The target was a DUF86 domain-containing protein from Actinomycetes.

Target sequence: MWRPEYLYLREMRDAISRIVALVDGVQLSADLEGDWVKADALAWNFTILGEAAAKLPEEFRTGHPEIIWRRPIGLRNRVVHGYWSIDVDILVTTARNDLPELGRQLDVLLSGMEP

Starting minibinder: MSLREELLEIFREAAERSPSPGLVEGFARRFLRELAKLGYRVTSEAVYAYDDAYREAKARGLDEETLEAIDRAVFRALKRARRAQR

A model of the two together, with the target as the first chain:
């Protein structure tokens, strides 16, 4: 009855909503310099997003090629592997440039699935 | 020194020290080709291009020690360039 793909997609969608809210009203990285709580929350939610994407079965991901799954997974890998090496500015611009469309794509998938 | 020149030096040094210099050179060509299309601007797309090249190099057998050294040097260079670009 509960489908694990549905739960992982919801985790992704929720993380996107939190990320978008965190960057709403933020200018570039200068607004986040010295705001460790917000910067950490941002990075953490990107790891939630990418981990949930990675937990989806490969067959599911290949069945939905309209989503570039490697991007959220790859960004999580970069955050986890070298958090100090990635600029928070990149997380902000990713949130603004890429995540709104991913969120819409996930909404389409979720609307076609039974809860 | 330009980001392009820094990255070329990073990859050249990594190739000289690596047991698999051809794999380092392949990593560099793949990443730098995509970064050049971006005008060497450090954007989310540059990070995606790097991760794609990194995963390909790893899949081809580039050793972890070399990958980690490249990672540290490249992302230090990207971070400096990003700060200079804003």
């Amino acid at each position: 009855m509960w489908r694990p793909e549905y739960l992982y997609l919801r985790e992704m969608r929720d993380a996107i909503s939190r990320i978008v809210a965190l960057v709403d009203g933020v200018q570039l990285s200068a607004d986040l310099e010295g705001d460790w709580v917000k910067a950490d929350a941002l990075a953490w939610n990107f790891t939630i997003l990418g981990e949930a994407a990675a937990k989806l079965p490969e067959e599911f991901r290949t069945g939905h090629p309209e989503i570039i799954w490697r991007r959220p997974i790859g960004l999580r890998n970069r955050v986890v592997h070298g958090y100090w090496s990635i600029d928070v500015d990149i997380l902000v611009t990713t949130a603004r440039n890429d995540l709104p469309e991913l969120g819409r794509q996930l909404d389409v998938l979720l609307s076609g699935m039974e809860p | 020194m330009s980001l392009r020149e820094e990255l070329l030096e990073i990859f050249r040094e990594a190739a000289e020290r690596s047991p698999s210099p051809g794999l380092v050179e392949g990593f560099a060509r793949r990443f730098l080709r995509e970064l050049a299309k971006l005008g060497y601007r450090v954007t989310s797309e540059a990070v995606y291009a790097y991760d794609d090249a990194y995963r390909e190099a790893k899949a081809r057998g580039l050793d972890e020690e070399t990958l980690e050294a490249i990672d540290r040097a490249v992302f230090r260079a990207l971070k400096r360039a990003r700060r200079a670009q804003r």

All structures and binding effects described here came from computation, not from experiment.

## Mutant 1: Tyr48 and Arg86

With serine in place of Tyr48 and proline in place of Arg86, the binder came out far behind the starting design in the prediction. Tyr48 had rested against the target's Arg71 and hydrogen-bonded to its Asp98, while Arg86 had paired with its Glu33. The mutant could not be placed reliably, and either substitution might have been responsible. The starting design remained the baseline.

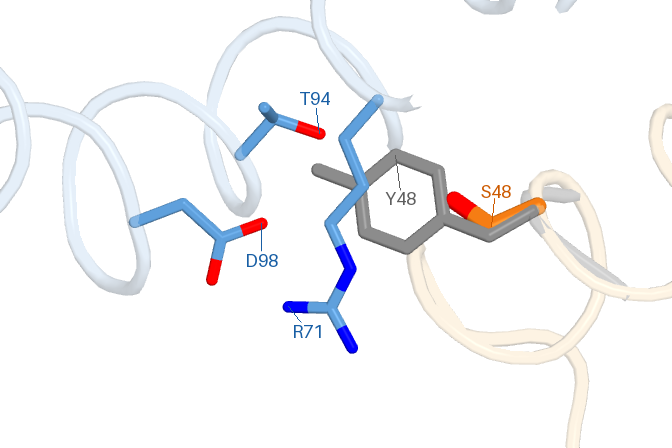
Serine in place of Tyr48, overlaid on the earlier pose near target Arg71, Thr94 and Asp98, with the old side chain gray, the new one orange and target residues blue. The close-ups each come from a single predicted structure, whose polar contacts are dashed; only those that persist from model to model count as bonds in the text.

## Mutant 2: Asp71

Leucine in place of Asp71 gave a predicted loss. The aspartate had formed a salt bridge with the target's Arg78 and a hydrogen bond with its His81. A leucine side chain can do neither, which probably explained the result, although its position was uncertain.

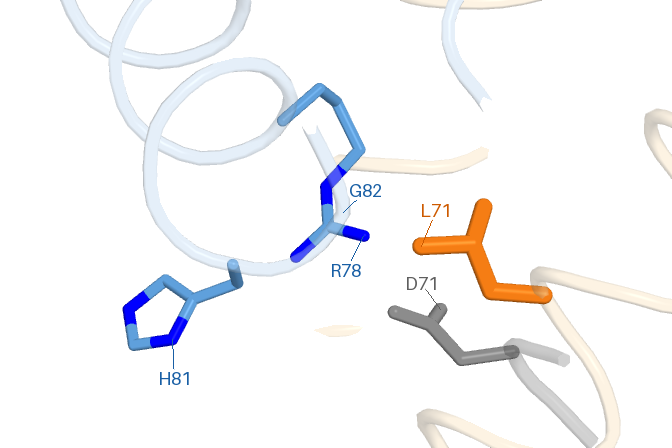
Leucine in place of Asp71, beside target Arg78, His81 and Gly82.

## Mutant 3: Tyr54

Phenylalanine in place of Tyr54 was disfavored by the calculation. The tyrosine had only grazed the target's Arg78 and His81, and the mutant had no dependable bound structure, so the contacts did not explain the cost of removing the hydroxyl.

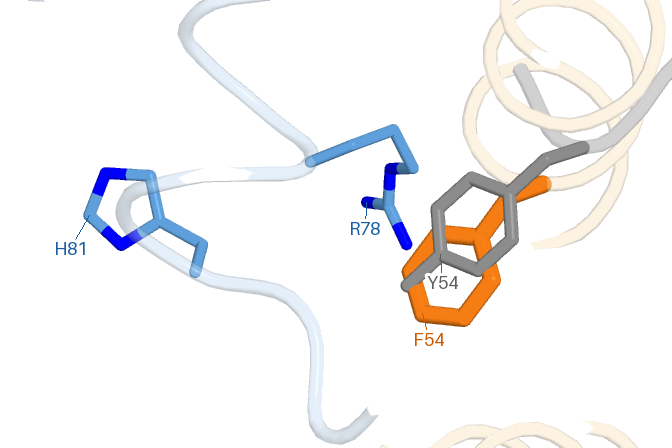
Phenylalanine in place of Tyr54, near target Arg78 and His81.

## Mutant 4: Arg55 and Asp71

Glutamate in place of both Arg55 and Asp71 improved the modelled interface, and this mutant became the baseline. Arg55 had made no lasting contact, whereas Glu55 formed a salt bridge with the target's Arg78. Glu71 preserved the bonds to target Arg78 and His81, and the binder's Tyr54 settled against that same arginine. More negative charge around it plausibly helped, though neither substitution was tested alone.

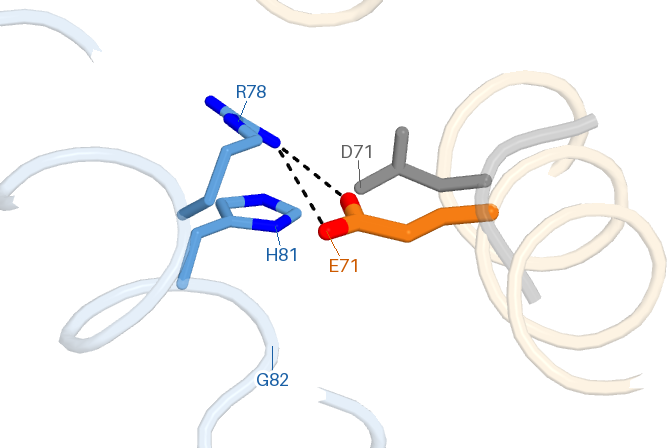
Glutamate in place of Asp71, with target Arg78, His81 and Gly82.

## Mutant 5: Tyr40, Ser44 and Asp51

Phenylalanine in place of Tyr40, arginine in place of Ser44 and isoleucine in place of Asp51 produced a large predicted gain. All were carried into the new baseline.

Where Ser44 had only skimmed the surface, Arg44 lay along the target's Thr93, Thr94 and Asn97 and formed a salt bridge with its Asp98. Ile51 gave up the aspartate's salt bridge to target Arg78 but covered Gly74 and Leu75, a target patch suited to a nonpolar side chain. Position 40 stayed out of contact. Elsewhere, the binder's Asp52 gained a salt bridge to target Arg71, and its Glu55 lost the one to Arg78.

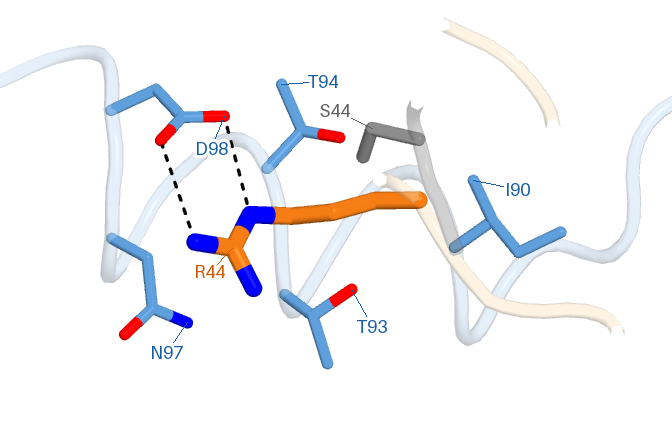
Arginine in place of Ser44, among target Ile90, Thr93, Thr94, Asn97 and Asp98.

## Mutant 6: Tyr48 and Val74

A mutant with phenylalanine in place of both Tyr48 and Val74 came out behind in the prediction. Phe48 still leaned on the target's Arg71 and also met its Thr94, but lacked the hydroxyl that had bonded to its Asp98. That was a likely cause, although position 74, which had no stable target contact before or after, might have disturbed the binder's own packing.

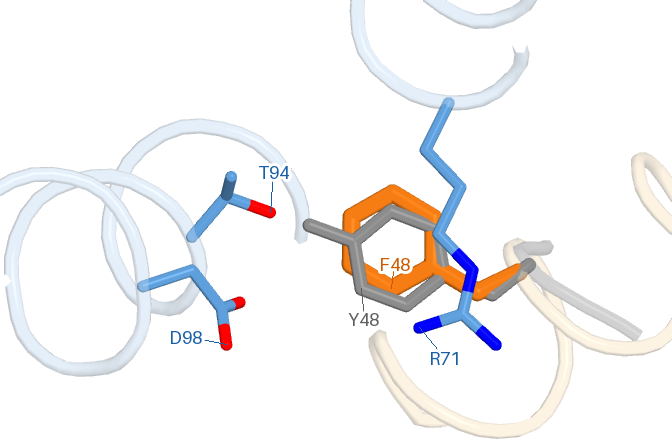
Phenylalanine in place of Tyr48, beside target Arg71, Thr94 and Asp98.

## Mutant 7: Arg44, Asp52 and Arg72

With tyrosine in place of Arg44, tryptophan in place of Asp52 and phenylalanine in place of Arg72, the modelled interface deteriorated sharply. Tyr44 hydrogen-bonded to the target's Asn97 but could not keep the salt bridge to its Asp98. Trp52 forfeited salt bridges to target Arg70 and Arg71, and Phe72 lost the arginine's contact with target Trp84. The binder's Tyr48 also let go of Asp98. Aromatic bulk seemed a poor exchange for paired charges.

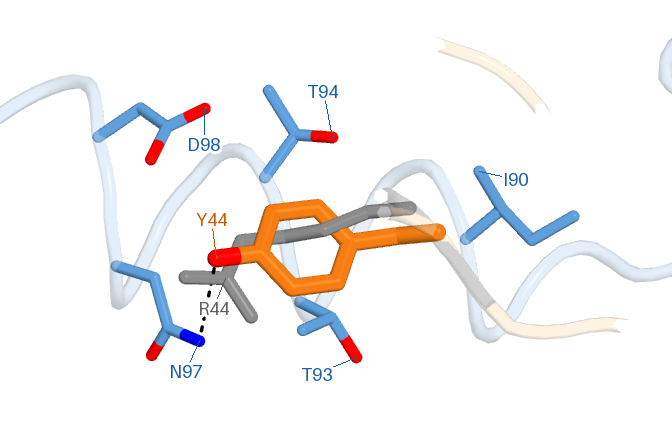
Tyrosine in place of Arg44, with target Ile90, Thr93, Thr94, Asn97 and Asp98.

## Mutant 8: Arg44

Serine in place of Arg44, a return to the starting residue, brought a predicted loss. The short side chain hardly reached the target helix that arginine had lain along, and the salt bridge to target Asp98 vanished. The binder's Val47 also slipped off target Ile90. This lone substitution showed that Arg44 contributed in its own right, probably through both reach and charge.

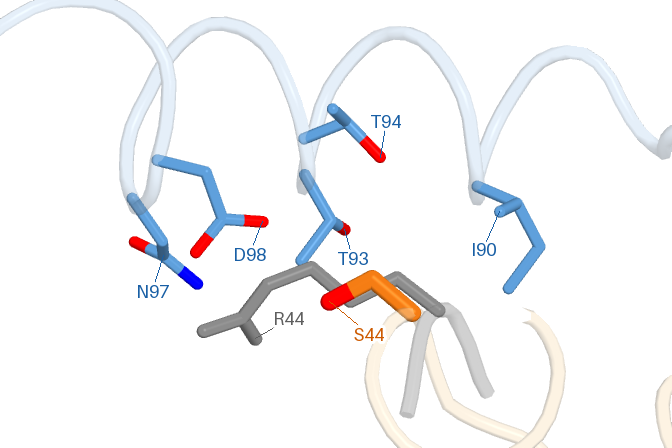
Serine in place of Arg44, near target Ile90, Thr93, Thr94, Asn97 and Asp98.

## Mutant 9: Tyr48, Glu55 and Arg82

Glutamate in place of Tyr48, together with tyrosine in place of both Glu55 and Arg82, was strongly disfavored by the calculation. In the baseline, Tyr48 had engaged target Arg71 and Asp98, Glu55 had touched target Arg70, and Arg82 had paired with target Asp87 and Asp89. No trustworthy arrangement emerged for the mutant, so lost salt bridges and repulsion between Glu48 and Asp98 remained only possible explanations.

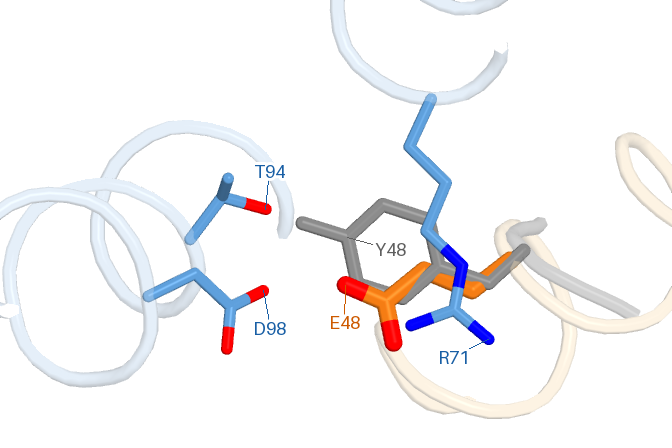
Glutamate in place of Tyr48, with target Arg71, Thr94 and Asp98.

## Mutant 10: Arg44, Ile51 and Lys79

Serine in place of Arg44, glutamate in place of Ile51 and arginine in place of Lys79 left the design far behind in the prediction. Ser44 offered target Asp98 a hydrogen bond instead of a salt bridge. Glu51 bonded to the target's Asn77 and Arg78 but left its Leu75, while Arg79, like the lysine, hydrogen-bonded to target Ser85. The new polar contacts apparently could not make up for what Arg44 and Ile51 had provided.

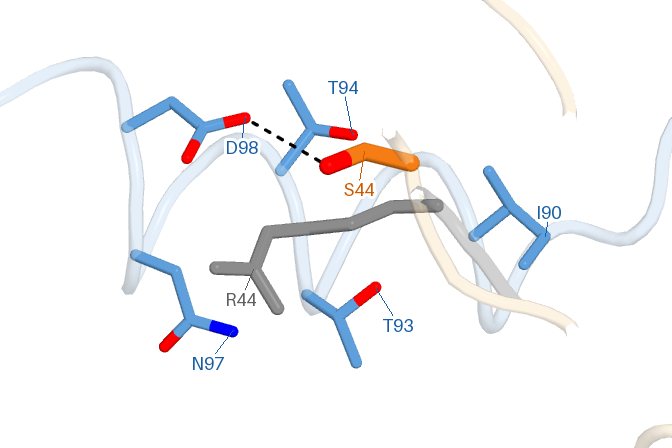
Serine in place of Arg44, beside target Ile90, Thr93, Thr94, Asn97 and Asp98.

## Mutant 11: Ile51

Leucine in place of Ile51 caused the modelled interface to deteriorate. Leucine still covered the target's Gly74 but touched its Arg78 instead of its Leu75. Since the two side chains are alike in size and hydrophobicity, shape probably made the difference: isoleucine branches closer to the backbone.

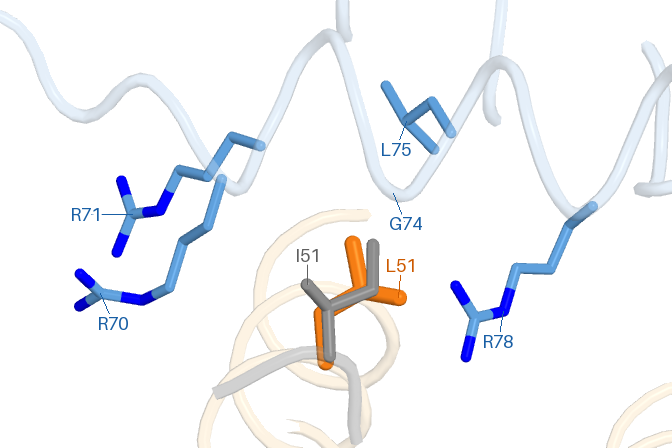
Leucine in place of Ile51, among target Arg70, Arg71, Gly74, Leu75 and Arg78.

## Mutant 12: Asp52, Glu71 and Phe75

Asparagine in place of Asp52, aspartate in place of Glu71 and isoleucine in place of Phe75 added up to a large predicted loss. Neutral Asn52 lost the salt bridges to target Arg70 and Arg71. Asp71 and Ile75 both held on to the target's Arg78 but no longer reached its Trp84, with Ile75 meeting its Tyr83 instead. The missing charge and the smaller side chains could each have contributed.

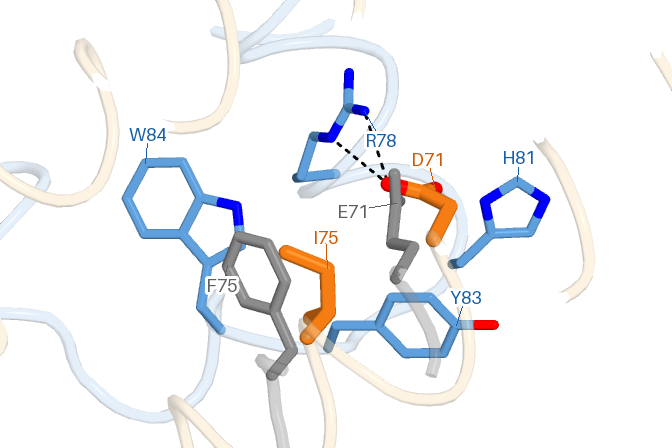
Aspartate in place of Glu71 and isoleucine in place of Phe75, with target Arg78, His81, Tyr83 and Trp84.

## Mutant 13: Ile51, Glu55 and Phe75

Given valine in place of Ile51, proline in place of Glu55 and methionine in place of Phe75, the binder came out far behind in the prediction. The original residues had rested on the target at Gly74 and Leu75, at Arg70, and at Arg78 and Trp84, respectively. The new contacts could not be established. Proline may have disrupted the binder helix carrying positions 44 to 55, but its effect was not isolated.

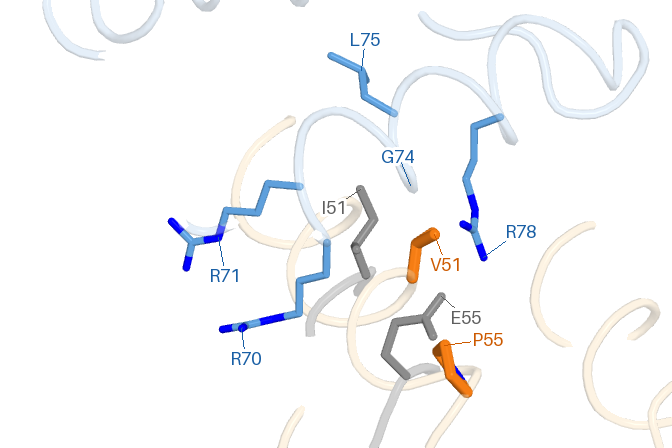
Valine in place of Ile51 and proline in place of Glu55, overlaid on the earlier pose near target Arg70, Arg71, Gly74, Leu75 and Arg78.

## Mutant 14: Tyr50, Asp52 and Arg82

The combination of glutamate in place of Tyr50, glutamine in place of Asp52 and tryptophan in place of Arg82 was heavily disfavored by the calculation. Glu50 turned a faint contact with target Arg78 into a salt bridge. However, Gln52 hydrogen-bonded to target Arg70 and Trp82 lay against target Asp87 and Asp89, where their predecessors had formed salt bridges. Neutral contacts seemed insufficient at these charged patches.

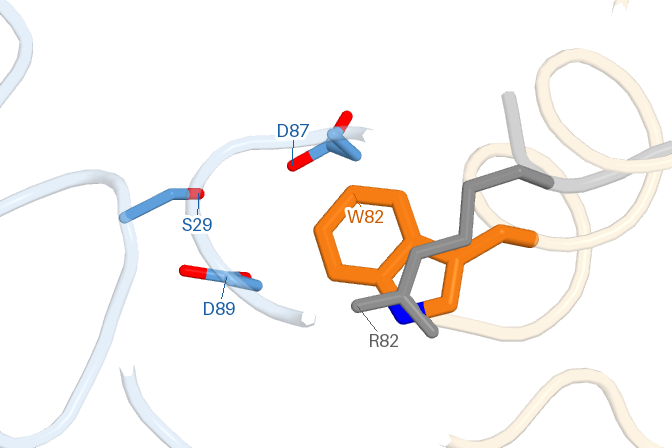
Tryptophan in place of Arg82, near target Ser29, Asp87 and Asp89.

## Mutant 15: Thr43

Glycine in place of Thr43 came out ahead in the prediction and joined the baseline. Both residues merely brushed the target's Ile90, so direct contact did not explain the gain. Glycine's flexibility in this loop may have let the adjoining helix settle differently. The binder gained packing from Asp52 onto target Arg70 and from Phe75 onto target Ile86, while its Arg44 left target Thr94.

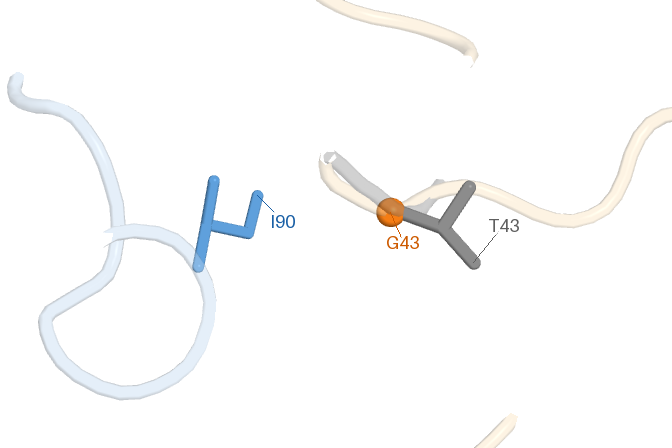
Glycine in place of Thr43, beside target Ile90.

## Mutant 16: Tyr54

Glutamine in place of Tyr54 led to a predicted loss and was not kept. The ring's packing against target Arg78 gave way to a hydrogen bond, and the binder's Phe75 lost touch with target Ile86. Because phenylalanine had also been disfavored earlier, this position seemed to prefer ring and hydroxyl together.

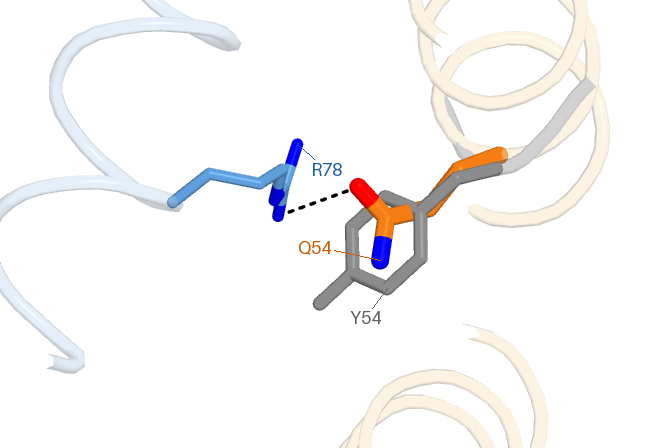
Glutamine in place of Tyr54, next to target Arg78.

## What the predictions favored

The best design was mutant 15, far ahead of the start in the prediction. It carried Phe40, Gly43, Arg44, Ile51, Glu55 and Glu71.

Final sequence: MSLREELLEIFREAAERSPSPGLVEGFARRFLRELAKLGFRVGREAVYAYIDAYEEAKARGLDEETLEAIERAVFRALKRARRAQR

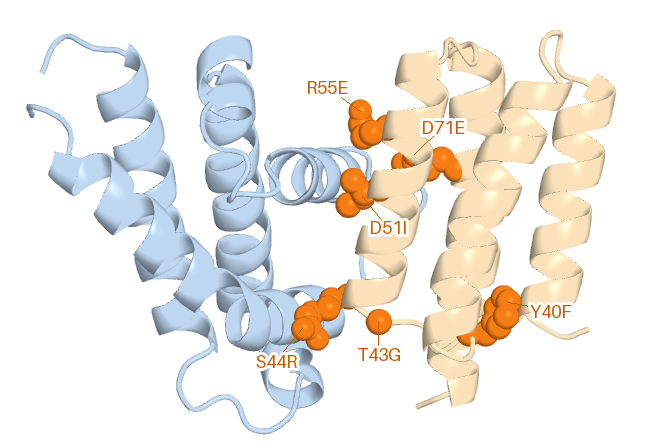
The final complex, with the target pale blue, the binder pale orange and side chains that differ from the start as orange spheres.

The predictions favored a binder that matched the target's charges patch by patch. Acidic side chains suited binder position 52, facing target Arg70 and Arg71, and position 71, facing target Arg78. Arginine suited position 44, opposite target Asp98, and positions 82 and 86, by the target's Glu33, Asp87 and Asp89. Positions 52, 82 and 86 were changed only alongside others, so the evidence there was less direct.

Between those charges, the calculation preferred particular shapes: isoleucine at 51 over target Gly74 and Leu75, tyrosine at 48 spanning target Arg71 and Asp98, and tyrosine at 54 against target Arg78. The binder's Val47 and Phe75 added nonpolar packing around target Ile86, and glycine was favored at loop position 43.

The changes to avoid, by these predictions, were neutralizing the charged positions, shortening Arg44, removing the hydroxyl of Tyr54 or probably Tyr48, and perhaps putting proline into the contact helix. A new hydrogen bond or salt bridge did not ensure a predicted gain when existing contacts were lost along the way.